# Antibody Fv mutations against a flavodoxin-like protein

Target, a flavodoxin-like domain-containing protein from Thermoplasmata: MKVCIVYDSKYGNGKKCVEYLQHIIAAKKYDVEIFSVHETKPSSLPKADYYIFSSPTHIGSPTRKMKKFLRNLSVTKANYALMTTCIDFKTKALQKMEKILQNKGMIKASDGIKIKVNGMKGSLEESYKQKLEEFADKMFSTYPKDA

Starting Fv, with the heavy chain (HC) and light chain (LC) each numbered sequentially: VH: EVQLQESGPSLVKPSQTLSLTCSVTGDSVTDHPWSWIRKFPGNKLEYMGYIIPNGDTVYHPSLKSRISITRDTSKNQYYLQLNSVTTEDTATYYCARINDNYWGQGTSVTVSS VL: DIVLTQSPATLSVTPGDSVSLSCRASQSVYDELHWYQQKSHESPRLLIKYTDELLSGIPSRFSGSGSGTDFTLSINSVETEDFGMYFCQQDDDNPYTFGGGTKLEIK

This is the structural model for those sequences.
């Protein structure tokens, strides 16, 4: 099973989350790669069985860079899940990313996750590692290791 | 190349149902959002609604009780049905994939007794 | 509904003039604001998507700017083929809406 994580991060919290998530997924013996939207073209993404897109919330929305990346995605009909780091859980960032991906024909494989941050440059919520472990477990509950 | 073409009646009587067809070539009606947009006399545009790849539809709230957007994947067509029309529905109707700048030529529909 | 208010309603200019067309949204639409041109008896034509992304084949004299609630379409050195209607459109929230338009006409 191959997993592709694509992220944007401005203050490091998003990057910290996806690096931990990569560690969890690798520990499950899945092949996993991380791509930054600042260093990767959408057309350059490898084919994968599962895509994870992560963006911080900026004023209730994902970053412009992440939205542009998703709009130009060449992949379609693949499984995805979403993550956002946010100050306010009322954020619509997941719904906005989901709308773009639904319009591209991508398949929502599991519910997205919101990880709270304490201010734009603040720390991640204390439980973020446990939330990421639960997120990964739900994502792969239908994909046995040795199937 | 992607091409869209509207077809249907140019005249519909009040209280009847307006039915329009958009024929699509060059891409699948299941691969993108496909929209219906109309332009009223006086140059006002209304985004009537759209259908997305999974078949779900989104409609303008003022039209929700009267509008239906459907598709036929075997014919690569999608449709507008607008029930109980009045003279206020007189407009030029466009089918479109607007974010990629693909539009039909538009079809003029007059609602008149 | 998100209301898009375009100003001015009519803009009369001489070819070679530079112009700015305004679109104001009743609430933030982030960068989800697009600009269309429509000439008489033609379908709308997308010029700029997502505030400032110029479509392929559109002349570089067109540019877009703004964010949130205030957006501008600029035409540097208007040419005779630029006269017609200009509409802004948002797809941030349903229902998607168009502005009332600005008519660009020859002076």
């Amino acid at each position: 099973m191959k997993v592709c994580i694509v992220y944007d991060s401005k203050y490091g919290n998003g990057k910290k989350c996806v690096e931990y998530l990569q560690h969890i997924i690798a520990a499950k013996k899945y092949d996993v790669e991380i791509f930054s939207v600042h260093e990767t073209k959408p057309s350059s993404l490898p084919k994968a069985d599962y895509y994870i897109f992560s963006s911080p919330t900026h004023i209730g929305s994902p970053t412009r860079k992440m939205k542009k990346f998703l709009r130009n995605l060449s992949v379609t009909k693949a499984n995805y899940a979403l993550m956002t780091t946010c100050i306010d859980f009322k954020t619509k960032a997941l719904q906005k990313m989901e709308k773009i991906l639904q319009n591209k024909g991508m398949i929502k494989a599991s519910d997205g996750i919101k990880i709270k941050v304490n201010g734009m440059k603040g720390s991640l919520e204390e439980s973020y590692k446990q939330k990421l472990e639960e997120f990964a477990d739900k994502m792969f509950s239908t994909y046995p290791k040795d199937a | 190349e992607v091409q869209l073409q509207e077809s249907g009646p140019s005249l519909v009587k009040p209280s009847q149902t307006l039915s329009l067809t958009c024929s699509v070539t060059g891409d699948s009606v299941t691969d993108h959002p496909w929209s219906w947009i109309r332009k009223f006399p006086g140059n006002k545009l209304e985004y009537m609604g759209y259908i997305i790849p999974n078949g779900d539809t989104v409609y303008h709230p003022s039209l929700k009780s009267r509008i239906s957007i459907t598709r036929d994947t075997s014919k690569n067509q999608y449709y507008l049905q607008l029930n109980s029309v009045t003279t206020e529905d007189t407009a030029t109707y466009y089918c479109a994939r607007i974010n990629d700048n693909y539009w039909g030529q538009g079809t003029s529909v007059t609602v008149s007794s | 509904d998100i209301v898009l208010t375009q100003s001015p309603a009519t803009l009369s200019v001489t070819p070679g003039d530079s112009v700015s067309l305004s679109c104001r949204a009743s609430q933030s639409v982030y960068d989800e604001l697009h600009w269309y041109q429509q000439k008489s008896h033609e379908s709308p034509r997308l010029l700029i998507k997502y505030t400032d992304e110029l479509l392929s084949g559109i002349p570089s004299r067109f540019s877009g700017s703004g964010s949130g609630t205030d957006f501008t379409l600029s035409i540097n050195s208007v040419e005779t083929e630029d006269f017609g209607m200009y509409f802004c459109q948002q797809d941030d929230d349903n229902p998607y809406t168009f502005g009332g338009g600005t008519k660009l006409e020859i002076k």

All structures and binding outcomes here were predicted, and none came from measurement.

Trial 1. HC I98V strengthened the modelled interaction, and this variant became the parent. Neither isoleucine nor the smaller valine made a steady target contact from this CDR-H3 position, so the contacts did not explain the gain.

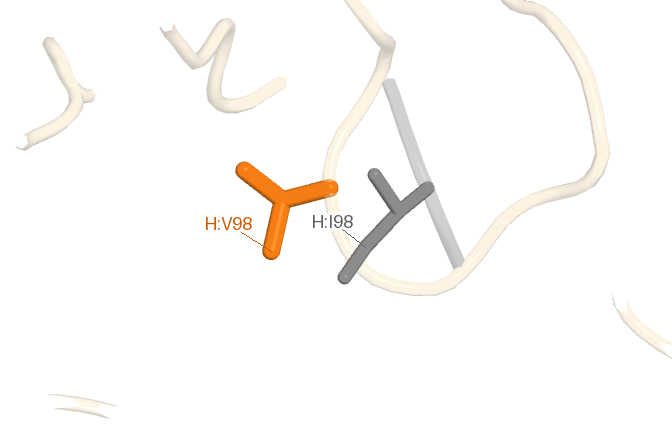
HC I98V, with the old side chain in gray and the new one in orange; target residues, blue in close-ups, are too distant to appear here. Dashes in these pictures mark polar contacts in a single prediction; the text follows the consensus of the predictions, so the two can differ.

Trial 2. LC D91Y underperformed the parent in silico and was dropped. In CDR-L3, tyrosine kept the backbone hydrogen bond to target Lys99 and added a hydrogen bond to target Asn103. The added bulk, or the loss of negative charge near a lysine, may have outweighed that bond.

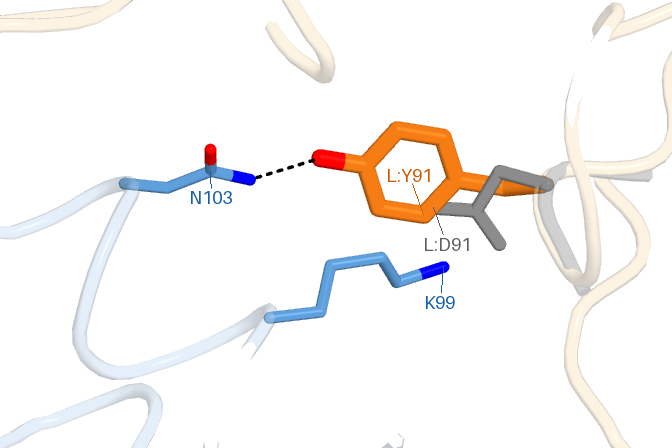
LC D91Y with target Lys99 and Asn103.

Trial 3. With LC Y50I, the modelled interaction became much weaker. The CDR-L2 tyrosine had rested against target Arg71, hydrogen-bonded to it, and made a backbone hydrogen bond with target Arg64. The variant could not be placed confidently on the target. Branched isoleucine may be a poor substitute for a flat ring and hydroxyl beside arginine.

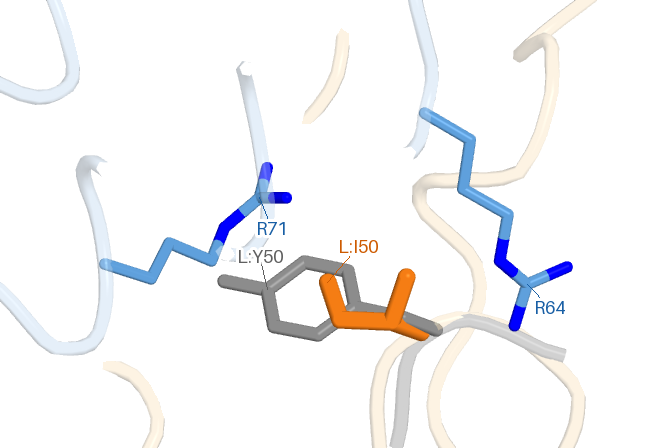
LC Y50I with target Arg64 and Arg71.

Trial 4. HC P53Y fell far below the parent in silico. Proline in CDR-H2 had nestled against target Asn103 and Gly105, whereas the tyrosine variant had no reliable binding geometry. A large ring may not have fitted so near the target's surface.

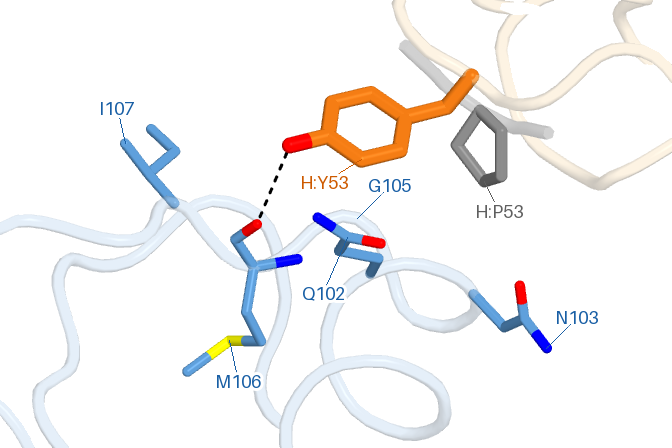
HC P53Y with target Gln102, Asn103, Gly105, Met106 and Ile107.

Trial 5. HC P33H also weakened the modelled interaction sharply. This CDR-H1 proline had packed against target Asn103, and with histidine the arrangement of the complex was uncertain. Proline's compact shape or its restraint of the loop may have mattered.

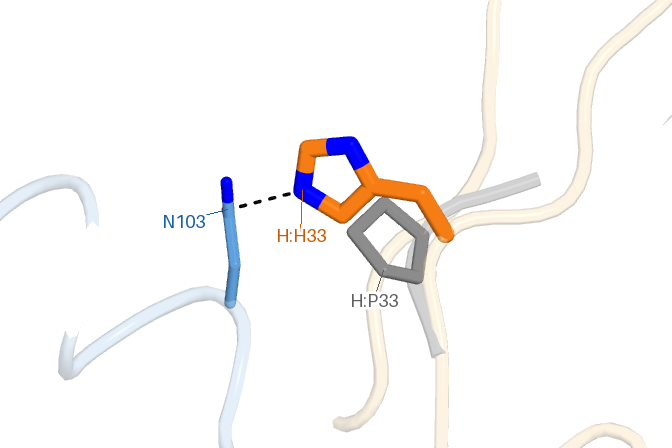
HC P33H beside target Asn103.

Trial 6. HC H32Y left the modelled interaction essentially unchanged and was not kept. Histidine and tyrosine both only grazed target Asn103, suggesting that this CDR-H1 side chain contributed little directly.

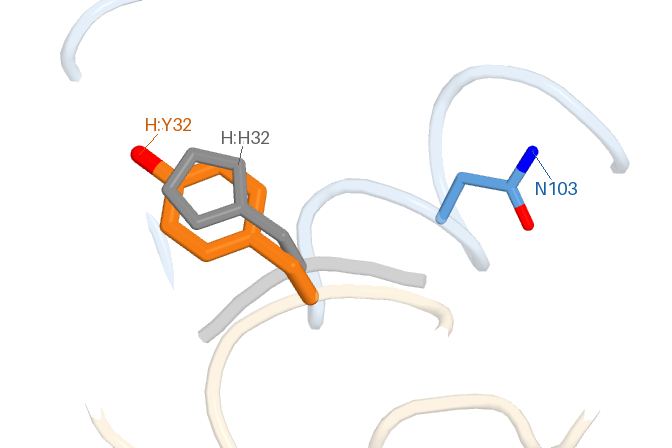
HC H32Y beside target Asn103.

Trial 7. Together, HC T57P and LC D93E outperformed the parent in silico, and both were carried forward. HC position 57, in CDR-H2, had no lasting target contact before or after. In CDR-L3, LC Glu93 formed a salt bridge with target Lys92 that the shorter aspartate had not made. Either that reach or a stiffer CDR-H2 could have helped, but the mutations were not tested separately.

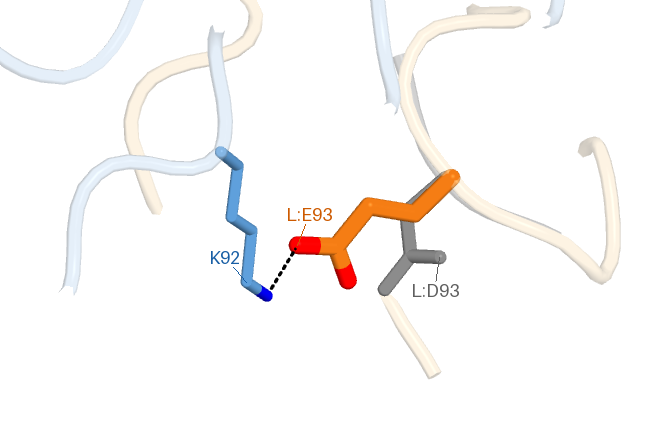
LC D93E with target Lys92.

Trial 8. HC T30A with LC E93K roughly matched the parent in silico, and neither was retained. HC Ala30 lost threonine's faint contact with target Lys77, and LC Lys93 lost the salt bridge to target Lys92. Tolerance of this charge reversal suggested that the bridge was dispensable, although the two mutations could have offset each other.

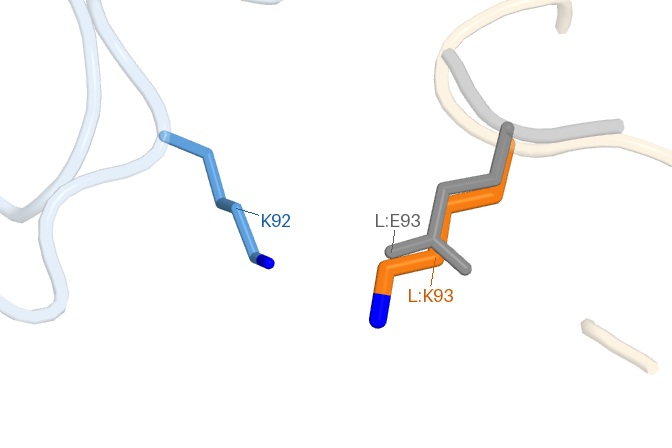
LC E93K with target Lys92.

Trial 9. The modelled interaction grew far weaker with HC P53L. Leucine lay against target Thr76 and Lys104 instead of Asn103 and Gly105. A nonpolar side chain alone was apparently not enough to reproduce proline's fit.

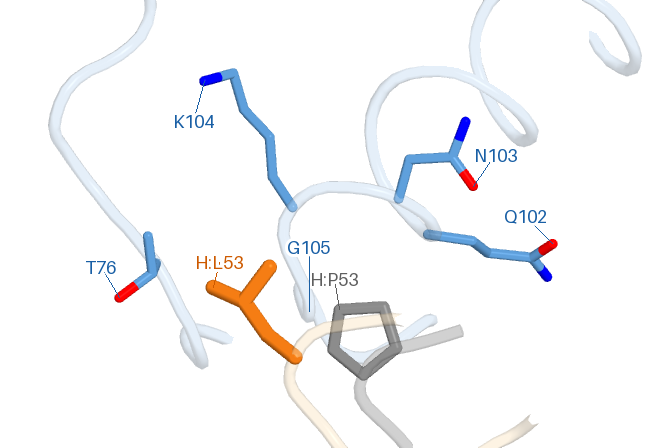
HC P53L with target Thr76 and Gln102 through Gly105.

Trial 10. HC P53D underperformed in silico by a wide margin. Proline's packing against target Asn103 and Gly105 gave way to a complex with no dependable orientation. Since aspartate is fairly small, bulk alone seemed unlikely to explain this position's sensitivity.

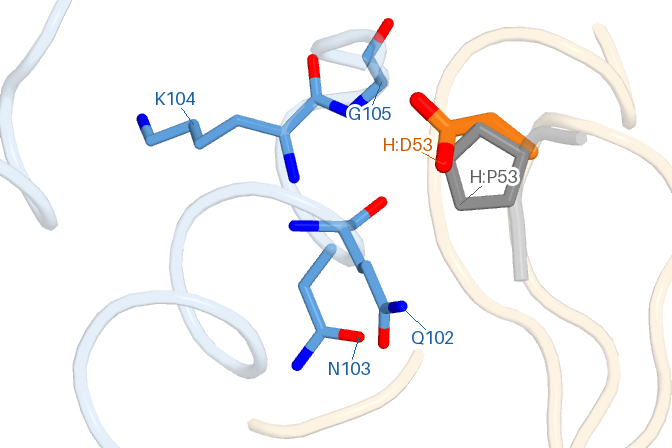
HC P53D laid onto the parent's pose, with target Gln102 through Gly105.

Trial 11. Combining LC D91Q and LC D92P greatly weakened the modelled interaction. Both aspartates had made backbone hydrogen bonds with target Lys99, and LC Asp92 had formed a salt bridge with target Lys96. No trustworthy placement emerged for the variant. Lost charge or proline's distortion of CDR-L3 could have been responsible.

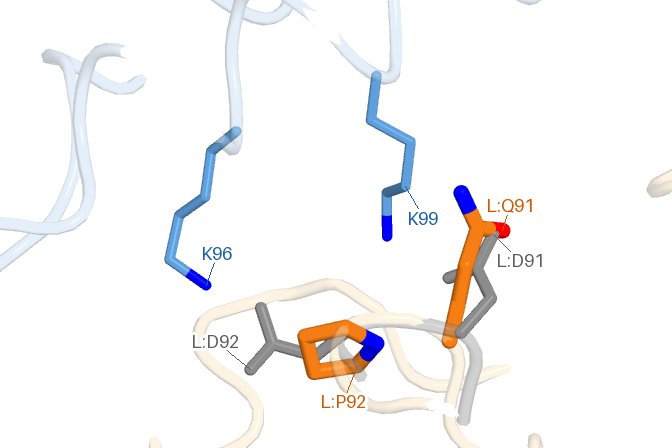
LC D91Q and D92P laid onto the parent's pose, with target Lys96 and Lys99.

Trial 12. LC Y50L plus LC D92N heavily underperformed the parent in silico. Leucine still packed against target Arg71 and made a backbone hydrogen bond with target Arg64. LC Asn92 exchanged the salt bridge to target Lys96 for a hydrogen bond and lost the backbone bond to target Lys99. LC Asp31 also lost its bridge to target Arg71. Reduced charge pairing was a plausible cause, but neither mutation could be singled out.

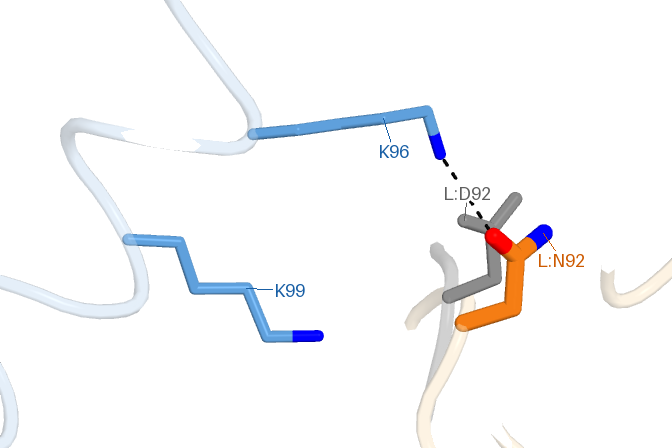
LC D92N with target Lys96 and Lys99.

Trial 13. LC D52G made no appreciable difference in silico, so the parent stayed. Glycine removed the CDR-L2 aspartate's salt bridge to target Arg64 and made no steady contact of its own. That pairing apparently added little, as can happen when water competes for charged groups.

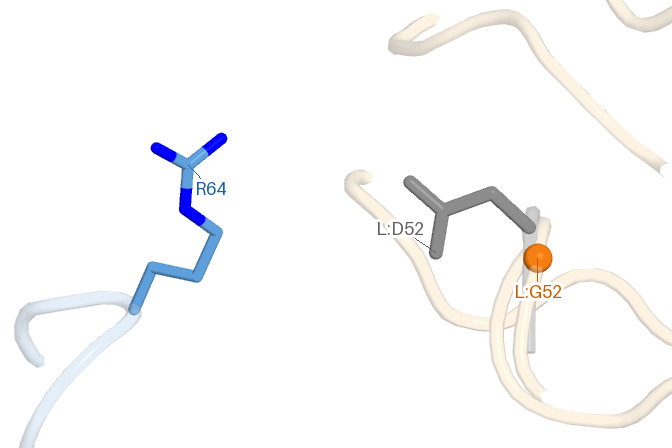
LC D52G beside target Arg64.

Trial 14. LC Y30D with LC D31P gave a weaker modelled interaction. In CDR-L1, LC Tyr30 had hydrogen-bonded to the backbone of target Ile59 and packed against target Ser61 and Lys96; aspartate instead paired with target Arg64. LC Pro31 gave up salt bridges to target Lys67 and Arg71, merely brushing target Arg64 and Lys67. The new pairings, including one between LC Glu53 and target Arg71, seemingly did not cover the combined losses.

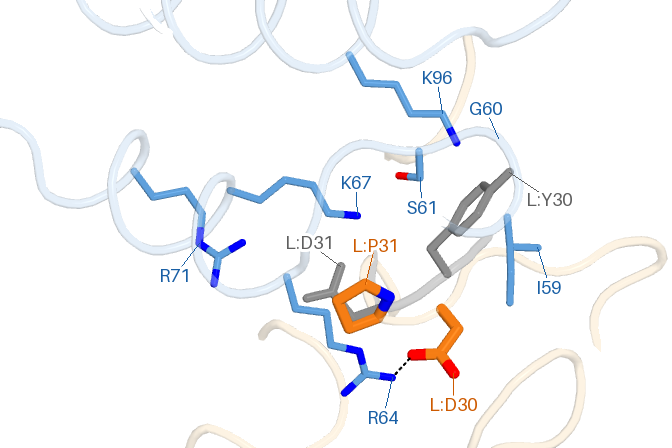
LC Y30D and D31P with target Ile59, Gly60, Ser61, Arg64, Lys67, Arg71 and Lys96.

Trial 15. LC Y50E made the modelled interaction much weaker. Glutamate still lay against target Arg71 and added salt bridges to target Lys67 and Arg71, plus a backbone hydrogen bond with target Arg64. Elsewhere, LC Tyr30, Glu32 and Glu53 gained contacts with target Lys92, Lys96 and Lys68, respectively. However, LC Tyr30 lost target Ile59 and Ser61, and LC Asp31 lost its bridge to target Arg71. The tyrosine at LC position 50 may have supported an arrangement that extra charge could not replace.

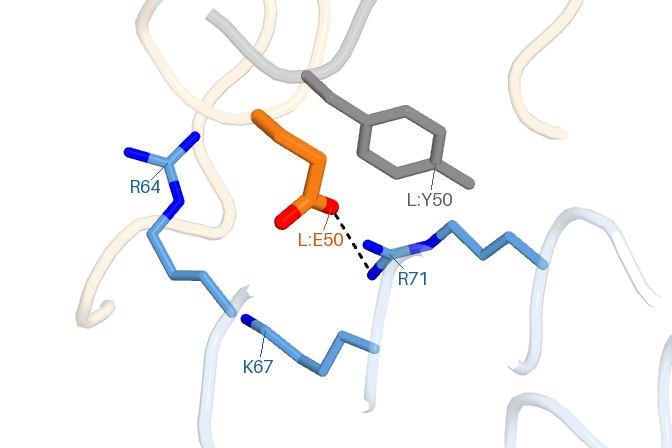
LC Y50E with target Arg64, Lys67 and Arg71.

Trial 16. LC D31E outperformed the parent in silico and was kept. Glutamate preserved aspartate's salt bridges to target Lys67 and Arg71 and added packing against target Arg64. Its extra methylene probably let the same charge sit more comfortably among these basic helix residues.

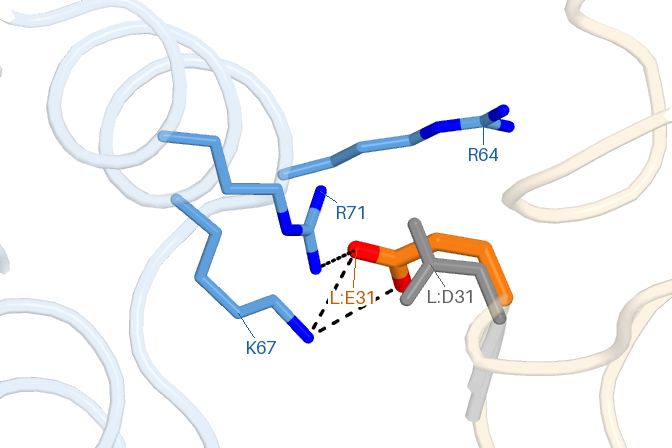
LC D31E with target Arg64, Lys67 and Arg71.

Trial 17. HC P53Q greatly underperformed the parent in silico. Glutamine kept contact with target Gly105 and hydrogen-bonded to its backbone, but lost the packing against target Asn103. As with tyrosine, leucine and aspartate, the result pointed to a need for proline's particular shape or backbone restraint.

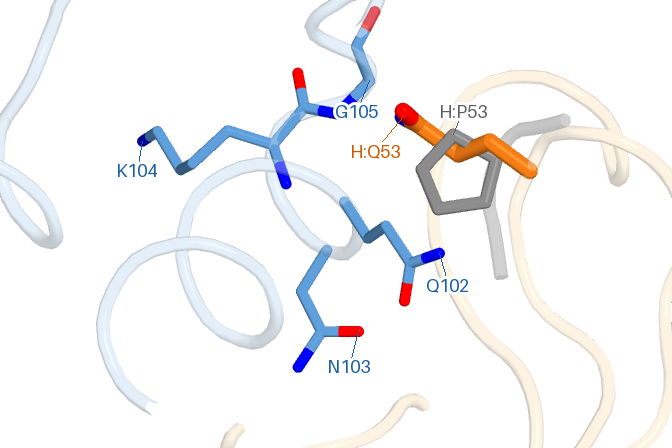
HC P53Q with target Gln102 through Gly105.

The best design came from trial 16 and carried HC I98V, HC T57P, LC D93E and LC D31E. It far outperformed the starting Fv in silico, and its interface was predicted with confidence.

Final sequence: VH: EVQLQESGPSLVKPSQTLSLTCSVTGDSVTDHPWSWIRKFPGNKLEYMGYIIPNGDPVYHPSLKSRISITRDTSKNQYYLQLNSVTTEDTATYYCARVNDNYWGQGTSVTVSS VL: DIVLTQSPATLSVTPGDSVSLSCRASQSVYEELHWYQQKSHESPRLLIKYTDELLSGIPSRFSGSGSGTDFTLSINSVETEDFGMYFCQQDDENPYTFGGGTKLEIK

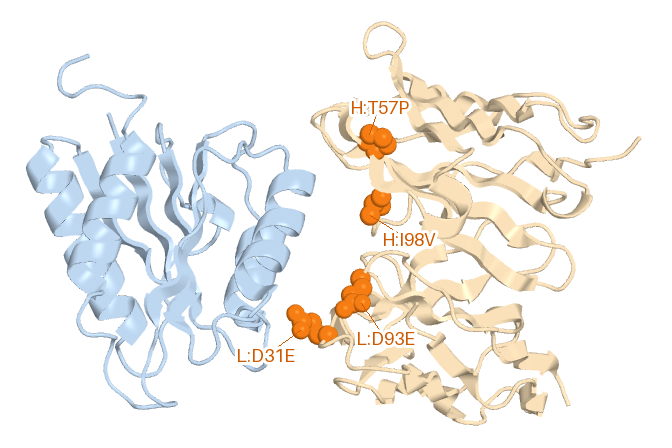
The final complex, with the target in pale blue, the Fv in pale orange and side chains that differ from the start as orange spheres.

Overall, the predictions favored an acidic LC surface facing the target's basic helices: LC Glu31 and Glu32 against target Lys67 and Arg71, and LC Asp91 and Asp92 by target Lys96 and Lys99. At LC position 31, glutamate was preferred to aspartate. They also favored LC Tyr50 against target Arg71 and probably LC Tyr30 against the target's Ile59 loop, though that tyrosine was changed only in a pair. On the HC, they favored compact, rigid Pro33 and Pro53 around target Asn103. HC Ile52 packed against target Gln102 but, like LC Glu32, was never varied.

The predictions argued against replacing those prolines or LC Tyr50, and against stripping acids from LC positions 31, 91 and 92, although much of the evidence on these acids came from paired mutations. HC positions 30 and 32 and LC positions 52 and 93 appeared more tolerant. Extra hydrogen bonds or salt bridges did not improve predicted binding when they came at the cost of established packing.